# Mutating a minibinder against a eukaryotic peptidylprolyl isomerase

Target sequence: MAAKFTKTVLEAGSGPLPQAKQFVTVAADLYLAEGNVGIWSTHKPSGFLFPANKPNPFTYQAGVGSVVPGWEEGVASMQVGEKARLQIPWQYAYGASGNPGFKIPPKADLIFEITVLSVK

Starting binder: QKELEKKKREEEEAYLLYKEAFAKIAEKNPRAAGELQFLFHMFESGDMSYEEFLEEMLKIMEEAENQ

Structure prediction before any mutation:
């Protein structure tokens, strides 16, 4: 089976699904599945240029290839307002090479806990 | 005070460099542009030093130009 993600809904949404070319804003935490190692979080305080001690949601354009396939397709299945846990096999994340700059090792399955905050 | 001013300058410089790099590749290579966005967000969150940010941004830009 070649599923690009496995999703567990944590909180139901009621808004529309993101569509290609829309800008999606998410709150998220990213972990390596092995060991639950935290890699990235939008819940941390922002730096000096942005208000300190506030979360920094992440906005990207959907459907243009800017994020890895498991992320892209997982979020495409989520309504605005939905919170879910996405399990993304490494083949649909950063692959056999990983991404050393993001501290993602080779063949790393990912866990992505994400809330779709808005689309526009 | 001296460390605060350095951090402010690094954040301002990183933002300007990020905006310039993103504008150069956004239409040409959406994946690399997405990686820049993710990289800058990691820097903003304190998950990455200024030096690490600069090194990784250069790698992303180099790879984007060789595609």
């Amino acid at each position: 089976m070649a599923a690009k993600f496995t999703k567990t809904v944590l909180e139901a949404g009621s808004g529309p699904l993101p569509q290609a070319k829309q800008f999606v804003t998410v709150a998220a935490d990213l972990y390596l599945a092995e060991g639950n190692v935290g890699i990235w979080s939008t819940h941390k305080p922002s730096g000096f240029l942005f208000p300190a001690n506030k979360p920094n949601p992440f906005t990207y354009q959907a459907g243009v290839g800017s994020v890895v396939p498991g992320w892209e397709e997982g979020v495409a299945s989520m309504q605005v307002g939905e919170k879910a846990r996405l399990q993304i096999p490494w083949q649909y994340a950063y692959g056999a090479s990983g991404n050393p700059g993001f501290k993602i090792p080779p063949k790393a399955d990912l866990i992505f806990e994400i809330t779709v905050l808005s689309v526009k | 005070q001296k460390e605060l001013e350095k951090k402010k300058r690094e954040e301002e410089e990183a933002y300007l460099l990020y905006k310039e790099a993103f504008a150069k590749i956004a239409e040409k290579n959406p994946r690399a542009a997405g990686e820049l966005q993710f990289l800058f967000h990691m820097f903003e969150s304190g998950d990455m030093s200024y030096e690490e940010f600069l090194e990784e941004m250069l790698k992303i830009m180099e790879e984007a130009e060789n595609q």

Every structure and binding outcome here was computed, and none was measured.

## 1. Positions 34 and 38

The first candidate changed G to L at position 34 and F to R at position 38, both in the binder's second helix. G34 had grazed target S66, while F38 had packed against target W40, W71 and F102.

The predicted change in binding was a large decrease, and the starting design remained the incumbent. No reliable pose emerged. Burying a charge among aromatic rings is costly, and leucine may have been crowded where glycine fitted, so either mutation could have been responsible.

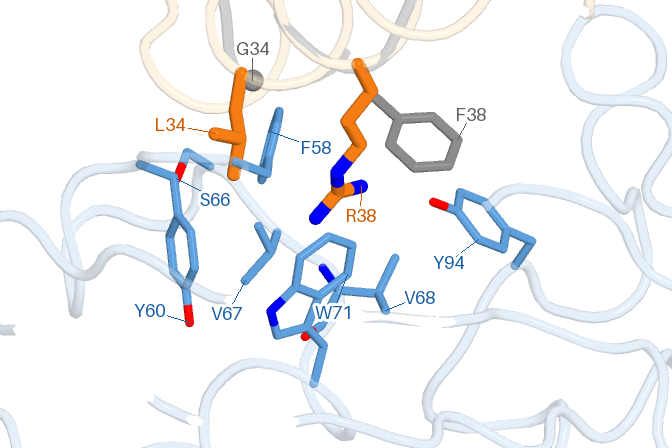
G34L and F38R laid onto the earlier pose near target S66, V68 and W71, with old side chains gray, new ones orange and target residues blue. These views use one predicted model apiece and draw its polar contacts as dashes; the discussion ignores those that don't recur across predictions.

## 2. Positions 37 and 38

Next came Q to W at position 37 and F to I at position 38. Q37 had packed on target F58 and hydrogen-bonded to the T59 backbone, beside F38's aromatic pocket.

In the model, the pair left the binder holding far less tightly. The complex could not be placed with confidence. Isoleucine preserved hydrophobic character, so bulky tryptophan replacing a backbone-binding amide was the likelier cause.

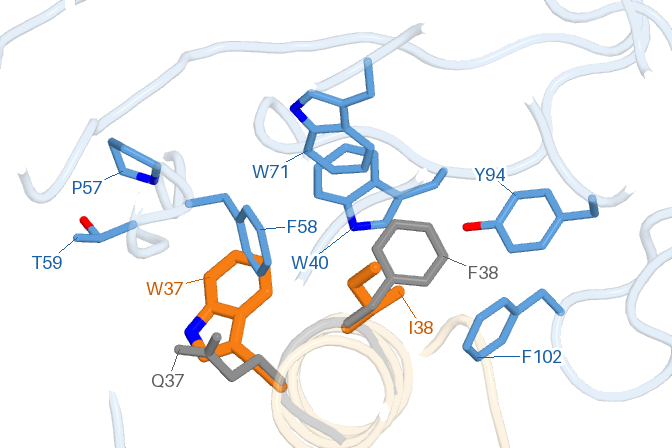
Q37W and F38I laid onto the earlier pose near target W40, F58, T59 and W71.

## 3. Positions 38 and 40

This candidate carried F to W at position 38 and F to Q at position 40. F38 had occupied the aromatic pocket, and F40 had rested on target F50.

The mutations appeared to leave predicted binding about the same, so the incumbent stayed. W38 kept the old contacts and reached target L30, F58 and Y94. However, Q40 made no steady contact, and binder Q37 lost its backbone hydrogen bond. Gains and losses may have cancelled.

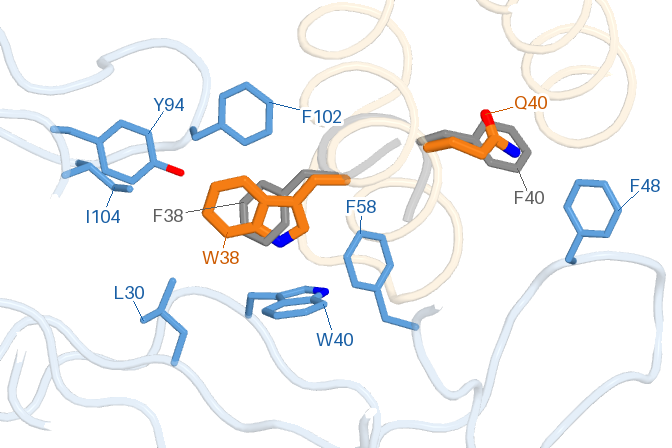
F38W and F40Q with target L30, W40, F58, Y94 and F102.

## 4. Positions 34 and 37

The binder received G to D at position 34 and Q to V at position 37. G34 had lain close to target S66, and Q37 had engaged target F58 and T59.

This variant was predicted to perform far worse than the incumbent. It had no dependable pose. Valine's side chain cannot hydrogen-bond, and aspartate added bulk and charge where there may have been little room.

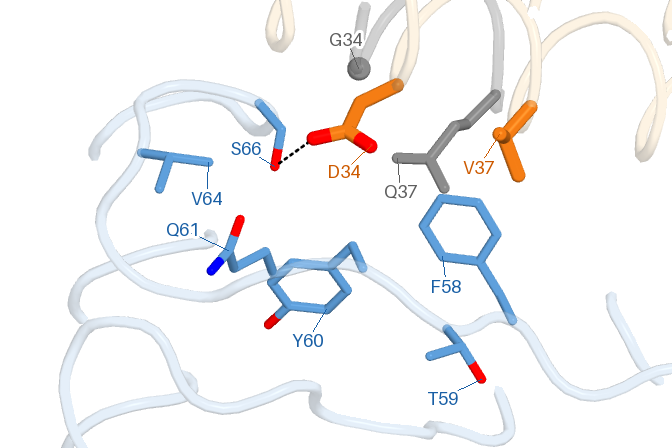
G34D and Q37V with target F58, T59, V64 and S66.

## 5. Positions 41 and 44

Further along the second helix came H to T at position 41 and E to S at position 44. H41 had hydrogen-bonded to target W40 and N56 and packed on both, as well as on T42 and F58. E44 had touched target F50 and hydrogen-bonded to N56 and G47.

Computed binding decreased. T41 kept only its packing on target W40, and S44 only the backbone-to-backbone bond with target G47. The shorter side chains probably could not reach target N56.

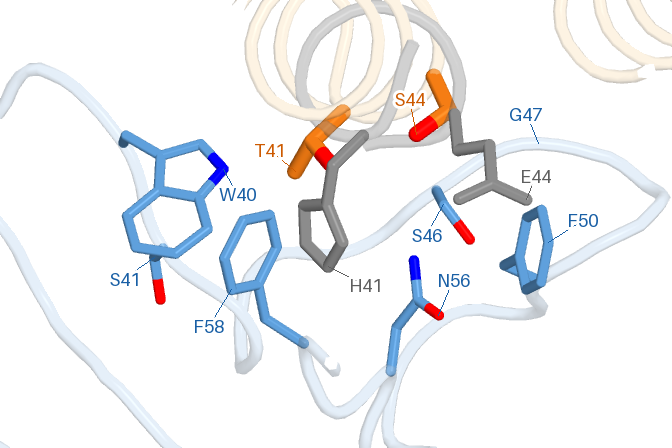
H41T and E44S with target W40, G47, F50 and N56.

## 6. Positions 12 and 42

This candidate combined E to M at position 12, in the first helix, with M to V at position 42, in the second. E12 had touched target L49, and M42 target F102.

The binder was expected to hold about as tightly as before, and neither mutation was kept. M12 packed on target L49 and F50, and binder E11 gained a bond to the F50 backbone, but V42 only brushed target W40. Better packing on the target loop may have offset the lost contact with target F102.

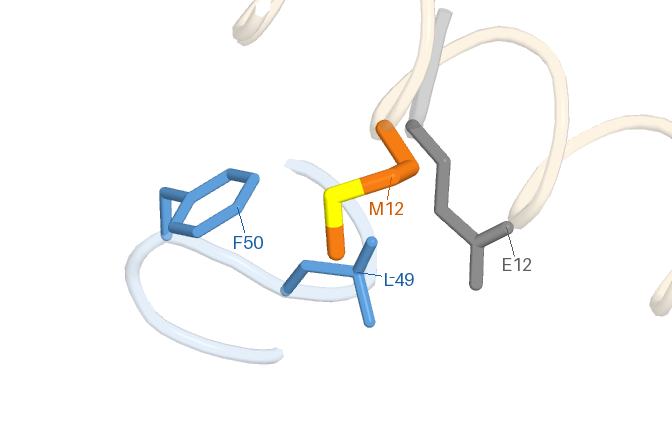
E12M with target L49 and F50.

## 7. Positions 15 and 31

The mutations were Y to G at position 15 and R to I at position 31. Y15, in the first helix, had packed on target L49. R31, early in the second, had lain against target V68.

Together they appeared to impair modelled binding. G15 had no steady contact, and I31 scarcely reached target G65. Both seemed to give up useful packing, and glycine also tends to destabilize helices.

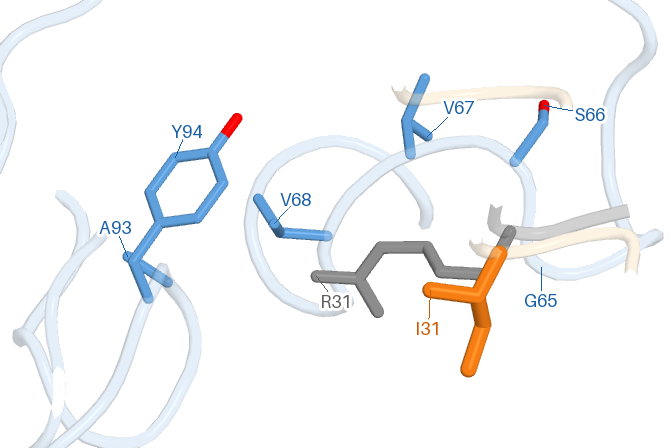
R31I with target G65, V67 and V68.

## 8. Positions 7 and 12

The first helix received K to A at position 7 and E to L at position 12. K7 had lacked a steady contact, while E12 had touched target L49.

The candidate outperformed the incumbent in the prediction and replaced it, carrying both mutations forward. A7 packed on target F48 and L12 on target F50. Binder E11 gained a bond to the F50 backbone, and E44 one to target S46, although F40 and E44 lost their packing on target F50. Nonpolar, helix-friendly residues probably suited this hydrophobic loop better than charged ones, but their individual shares were unknown.

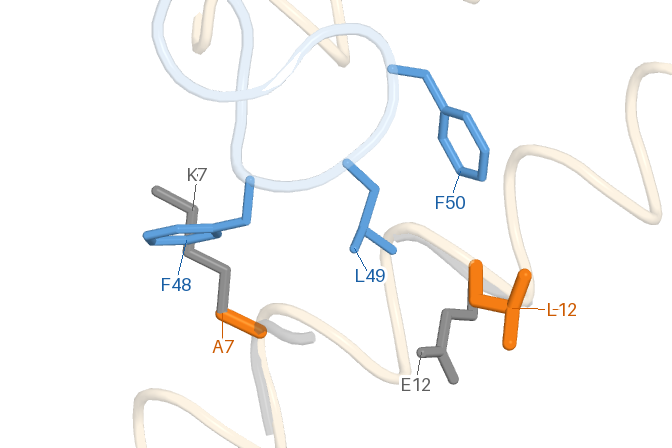
K7A and E12L with target F48, L49 and F50.

## 9. Positions 39 and 42

The new incumbent received L to R at position 39 and M to V at position 42. Both original residues had packed on target F102, and M42 also on target W40.

The predicted effect was a decrease in binding. R39 hydrogen-bonded to target N99 and touched G101, while V42 barely reached the target's rings. New polar contacts apparently did not repay the loss of hydrophobic cover on target F102. Since V42 had been tolerated in candidate 6, suspicion fell more on arginine.

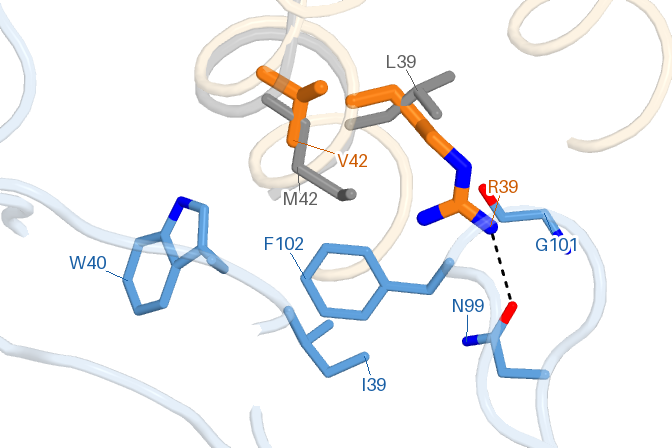
L39R and M42V with target W40, N99, G101 and F102.

## 10. Positions 42 and 47

This candidate paired M to R at position 42 with D to E at position 47. M42 had covered target W40 and F102, and D47, in a binder loop, had formed a salt bridge with target K44.

The model suggested that the binder now held less tightly. E47 kept the salt bridge. R42 still touched target F102 and bonded to the I39 backbone, but no longer packed on target W40. A charged group may have suited this aromatic surface less well than methionine.

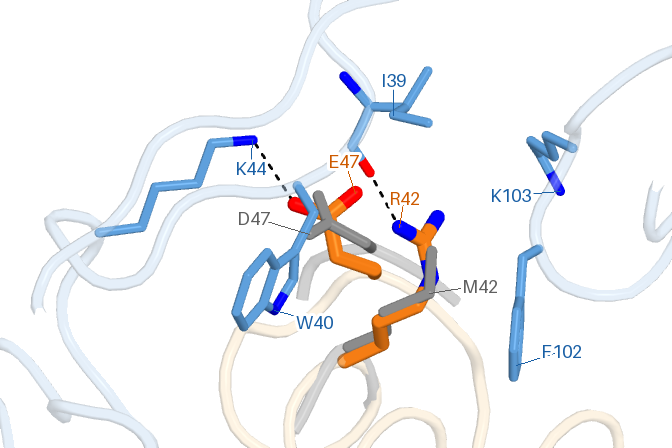
M42R and D47E with target I39, W40, K44 and F102.

## 11. Positions 41 and 56

Here the mutations were H to F at position 41 and E to N at position 56. H41 had hydrogen-bonded to target W40 and the N56 backbone. E56, in the third helix, had packed on target G101.

The pair appeared to impair predicted binding severely. F41 packed on target W40, N56, P57 and F58 without hydrogen bonds, and binder N56 hardly touched target G101. Binder F38 also lost target W71. A ring alone seemed insufficient, as phenylalanine lacks histidine's nitrogens.

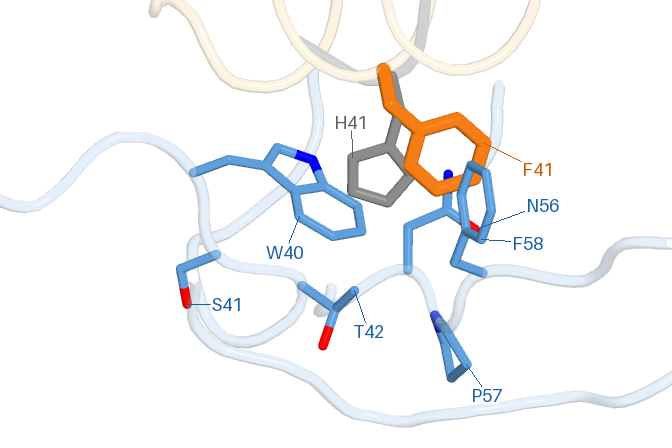
H41F with target W40, N56, P57 and F58.

## 12. Positions 37 and 56

The candidate joined Q to V at position 37 with E to D at position 56. Q37 had engaged target F58 and the T59 backbone, and E56 had touched target G101.

Its computed binding was far worse than the incumbent's. V37 still packed on target F58 but lost the hydrogen bond, and D56 only grazed target G101. Binder F38 shifted from target W71 toward F58. Losing glutamine's bond and shortening residue 56 may together have unsettled the binder's seating.

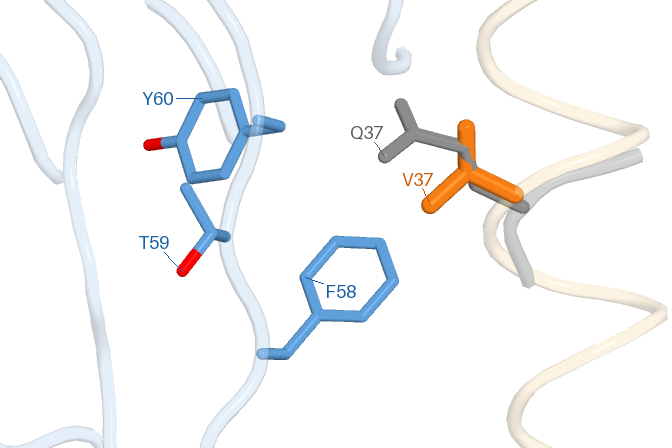
Q37V with target F58, T59 and Y60.

## 13. Positions 31 and 41

The second helix received R to Y at position 31 and H to S at position 41. R31 had packed on target V68, and H41 had bridged target W40 and N56.

The predicted change was a decrease in binding. Y31 only skimmed target G65, S66, V68 and Y94. S41 kept a hydrogen bond to target W40 and packing on W40 and F58, but lost T42 and N56. Serine seemed able to do only part of histidine's job.

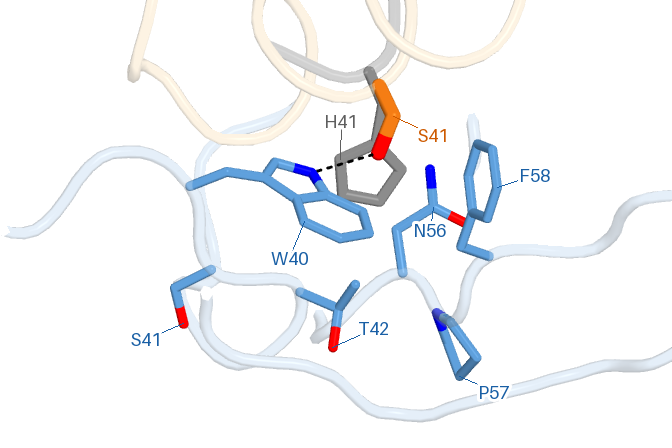
H41S with target W40, T42, N56 and F58.

## 14. Positions 35 and 38

This candidate carried E to D at position 35 and F to V at position 38. E35 had touched target F102, and F38 had packed on target W40, W71 and F102.

According to the model, the binder now held more tightly, and it became the incumbent with both mutations. D35 still touched target F102. V38 kept the pocket contacts and added target F58, while binder R31 gained a backbone bond with target G65 and packing on V67. The smaller side chains may have let the helix settle closer, although neither was tested alone.

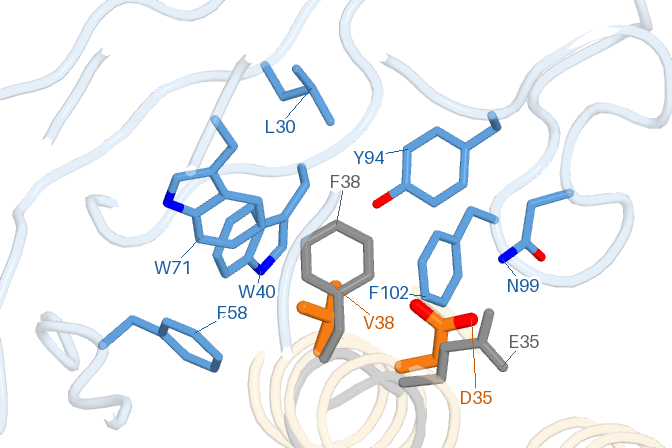
E35D and F38V with target W40, F58, W71 and F102.

## 15. Positions 37 and 41

Next came Q to A at position 37 and H to S at position 41. Q37 had bonded to the target backbone at T59, and H41 at N56.

The mutations appeared to weaken modelled binding. A37 and S41 both touched target F58, and S41 bonded to target W40, but both backbone bonds disappeared. Their loss probably loosened the helix.

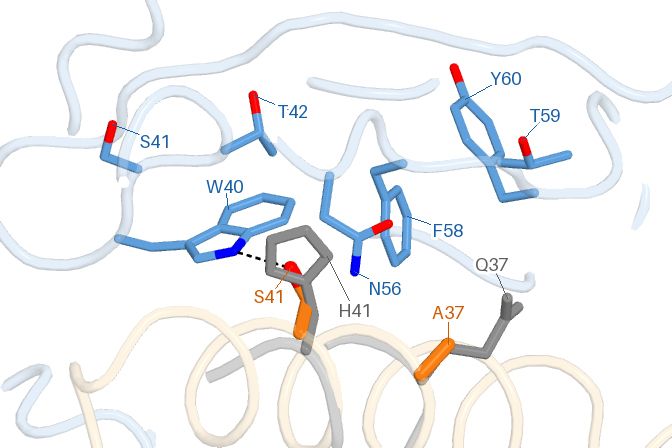
Q37A and H41S with target W40, N56, F58 and T59.

## 16. Positions 12 and 47

The binder received L to G at position 12 and D to E at position 47. L12 had by now only lightly touched target L49 and F50, while D47 had paired with target K44.

This variant was predicted to bind worse than the incumbent. G12 made no steady contact, and binder E11 and Y15 lost interactions with target F50. E47 traded the salt bridge for contacts with target W40 and the S41 backbone. Leucine may have helped by steadying its helix against the target loop.

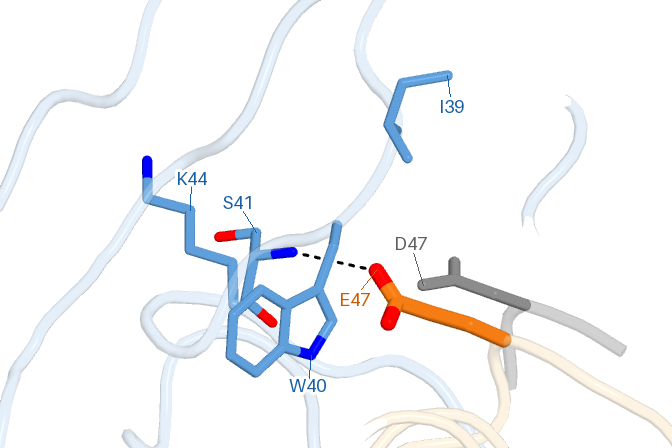
D47E with target W40, S41 and K44.

## 17. Positions 38 and 41

This candidate combined V to F at position 38 with H to S at position 41. V38 had packed on target W40, F58, W71 and F102, and H41 had linked target W40 and N56.

The computed effect was a large decrease in binding. F38 missed target F58, S41 missed target T42 and N56, and binder R31 lost target G65 and V67. Other candidates with S41 had fallen less far, hinting that valine suited this pocket better than phenylalanine.

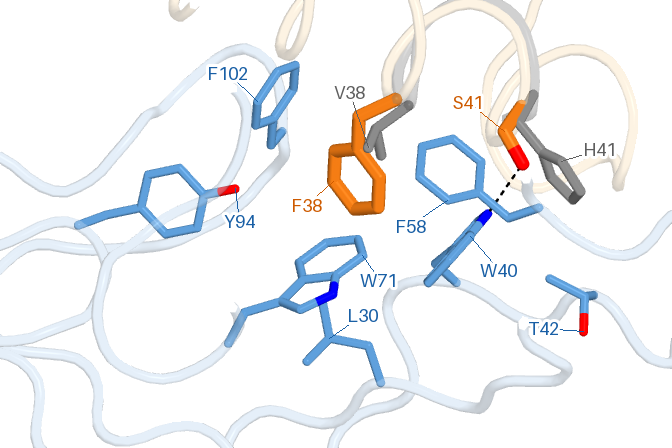
V38F and H41S with target W40, T42, F58 and W71.

## What the predictions favor

Candidate 14 was the best design, combining K7A, E12L, E35D and F38V. It had a confidently modelled interface and was predicted to bind far better than the starting design.

Final binder: QKELEKAKREELEAYLLYKEAFAKIAEKNPRAAGDLQVLFHMFESGDMSYEEFLEEMLKIMEEAENQ

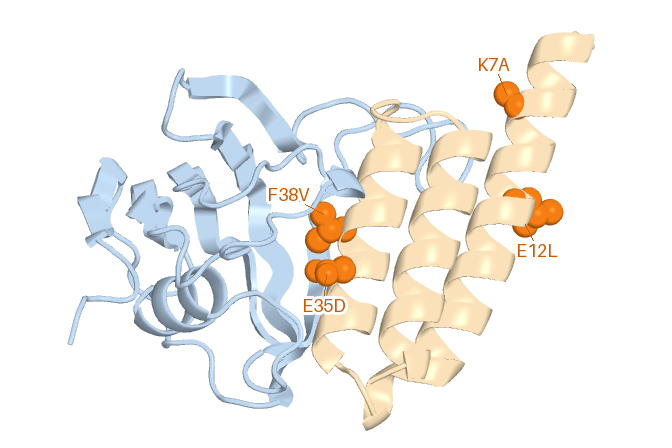
The final complex, with the target pale blue, the binder pale orange and side chains that differ from the start as orange spheres.

The predictions favored a hydrophobic residue at binder position 38, in the pocket of target W40, F58, W71 and F102. Valine served in the best design and tryptophan was tolerated, although isoleucine did not rescue a candidate carrying W37. Binder L39 and M42 supplied nonpolar cover beside the pocket.

Around this core, the models favored hydrogen bonds to the target backbone: binder Q37 to T59, H41 to N56, R31 to G65, E44 to G47, and E11 to F48, L49 and F50. That hydrophobic target loop was best matched by nonpolar A7 and L12, with Y15 retained. At the edges, the best design had binder D35 on target F102, D47 paired with target K44, and E56 on target G101.

Because mutations came in pairs, individual blame remained uncertain. Still, the predictions argued against replacing binder G34, Q37, H41 or R31, shortening E56, lengthening D47, placing arginine at 38, 39 or 42, and putting glycine in the first helix.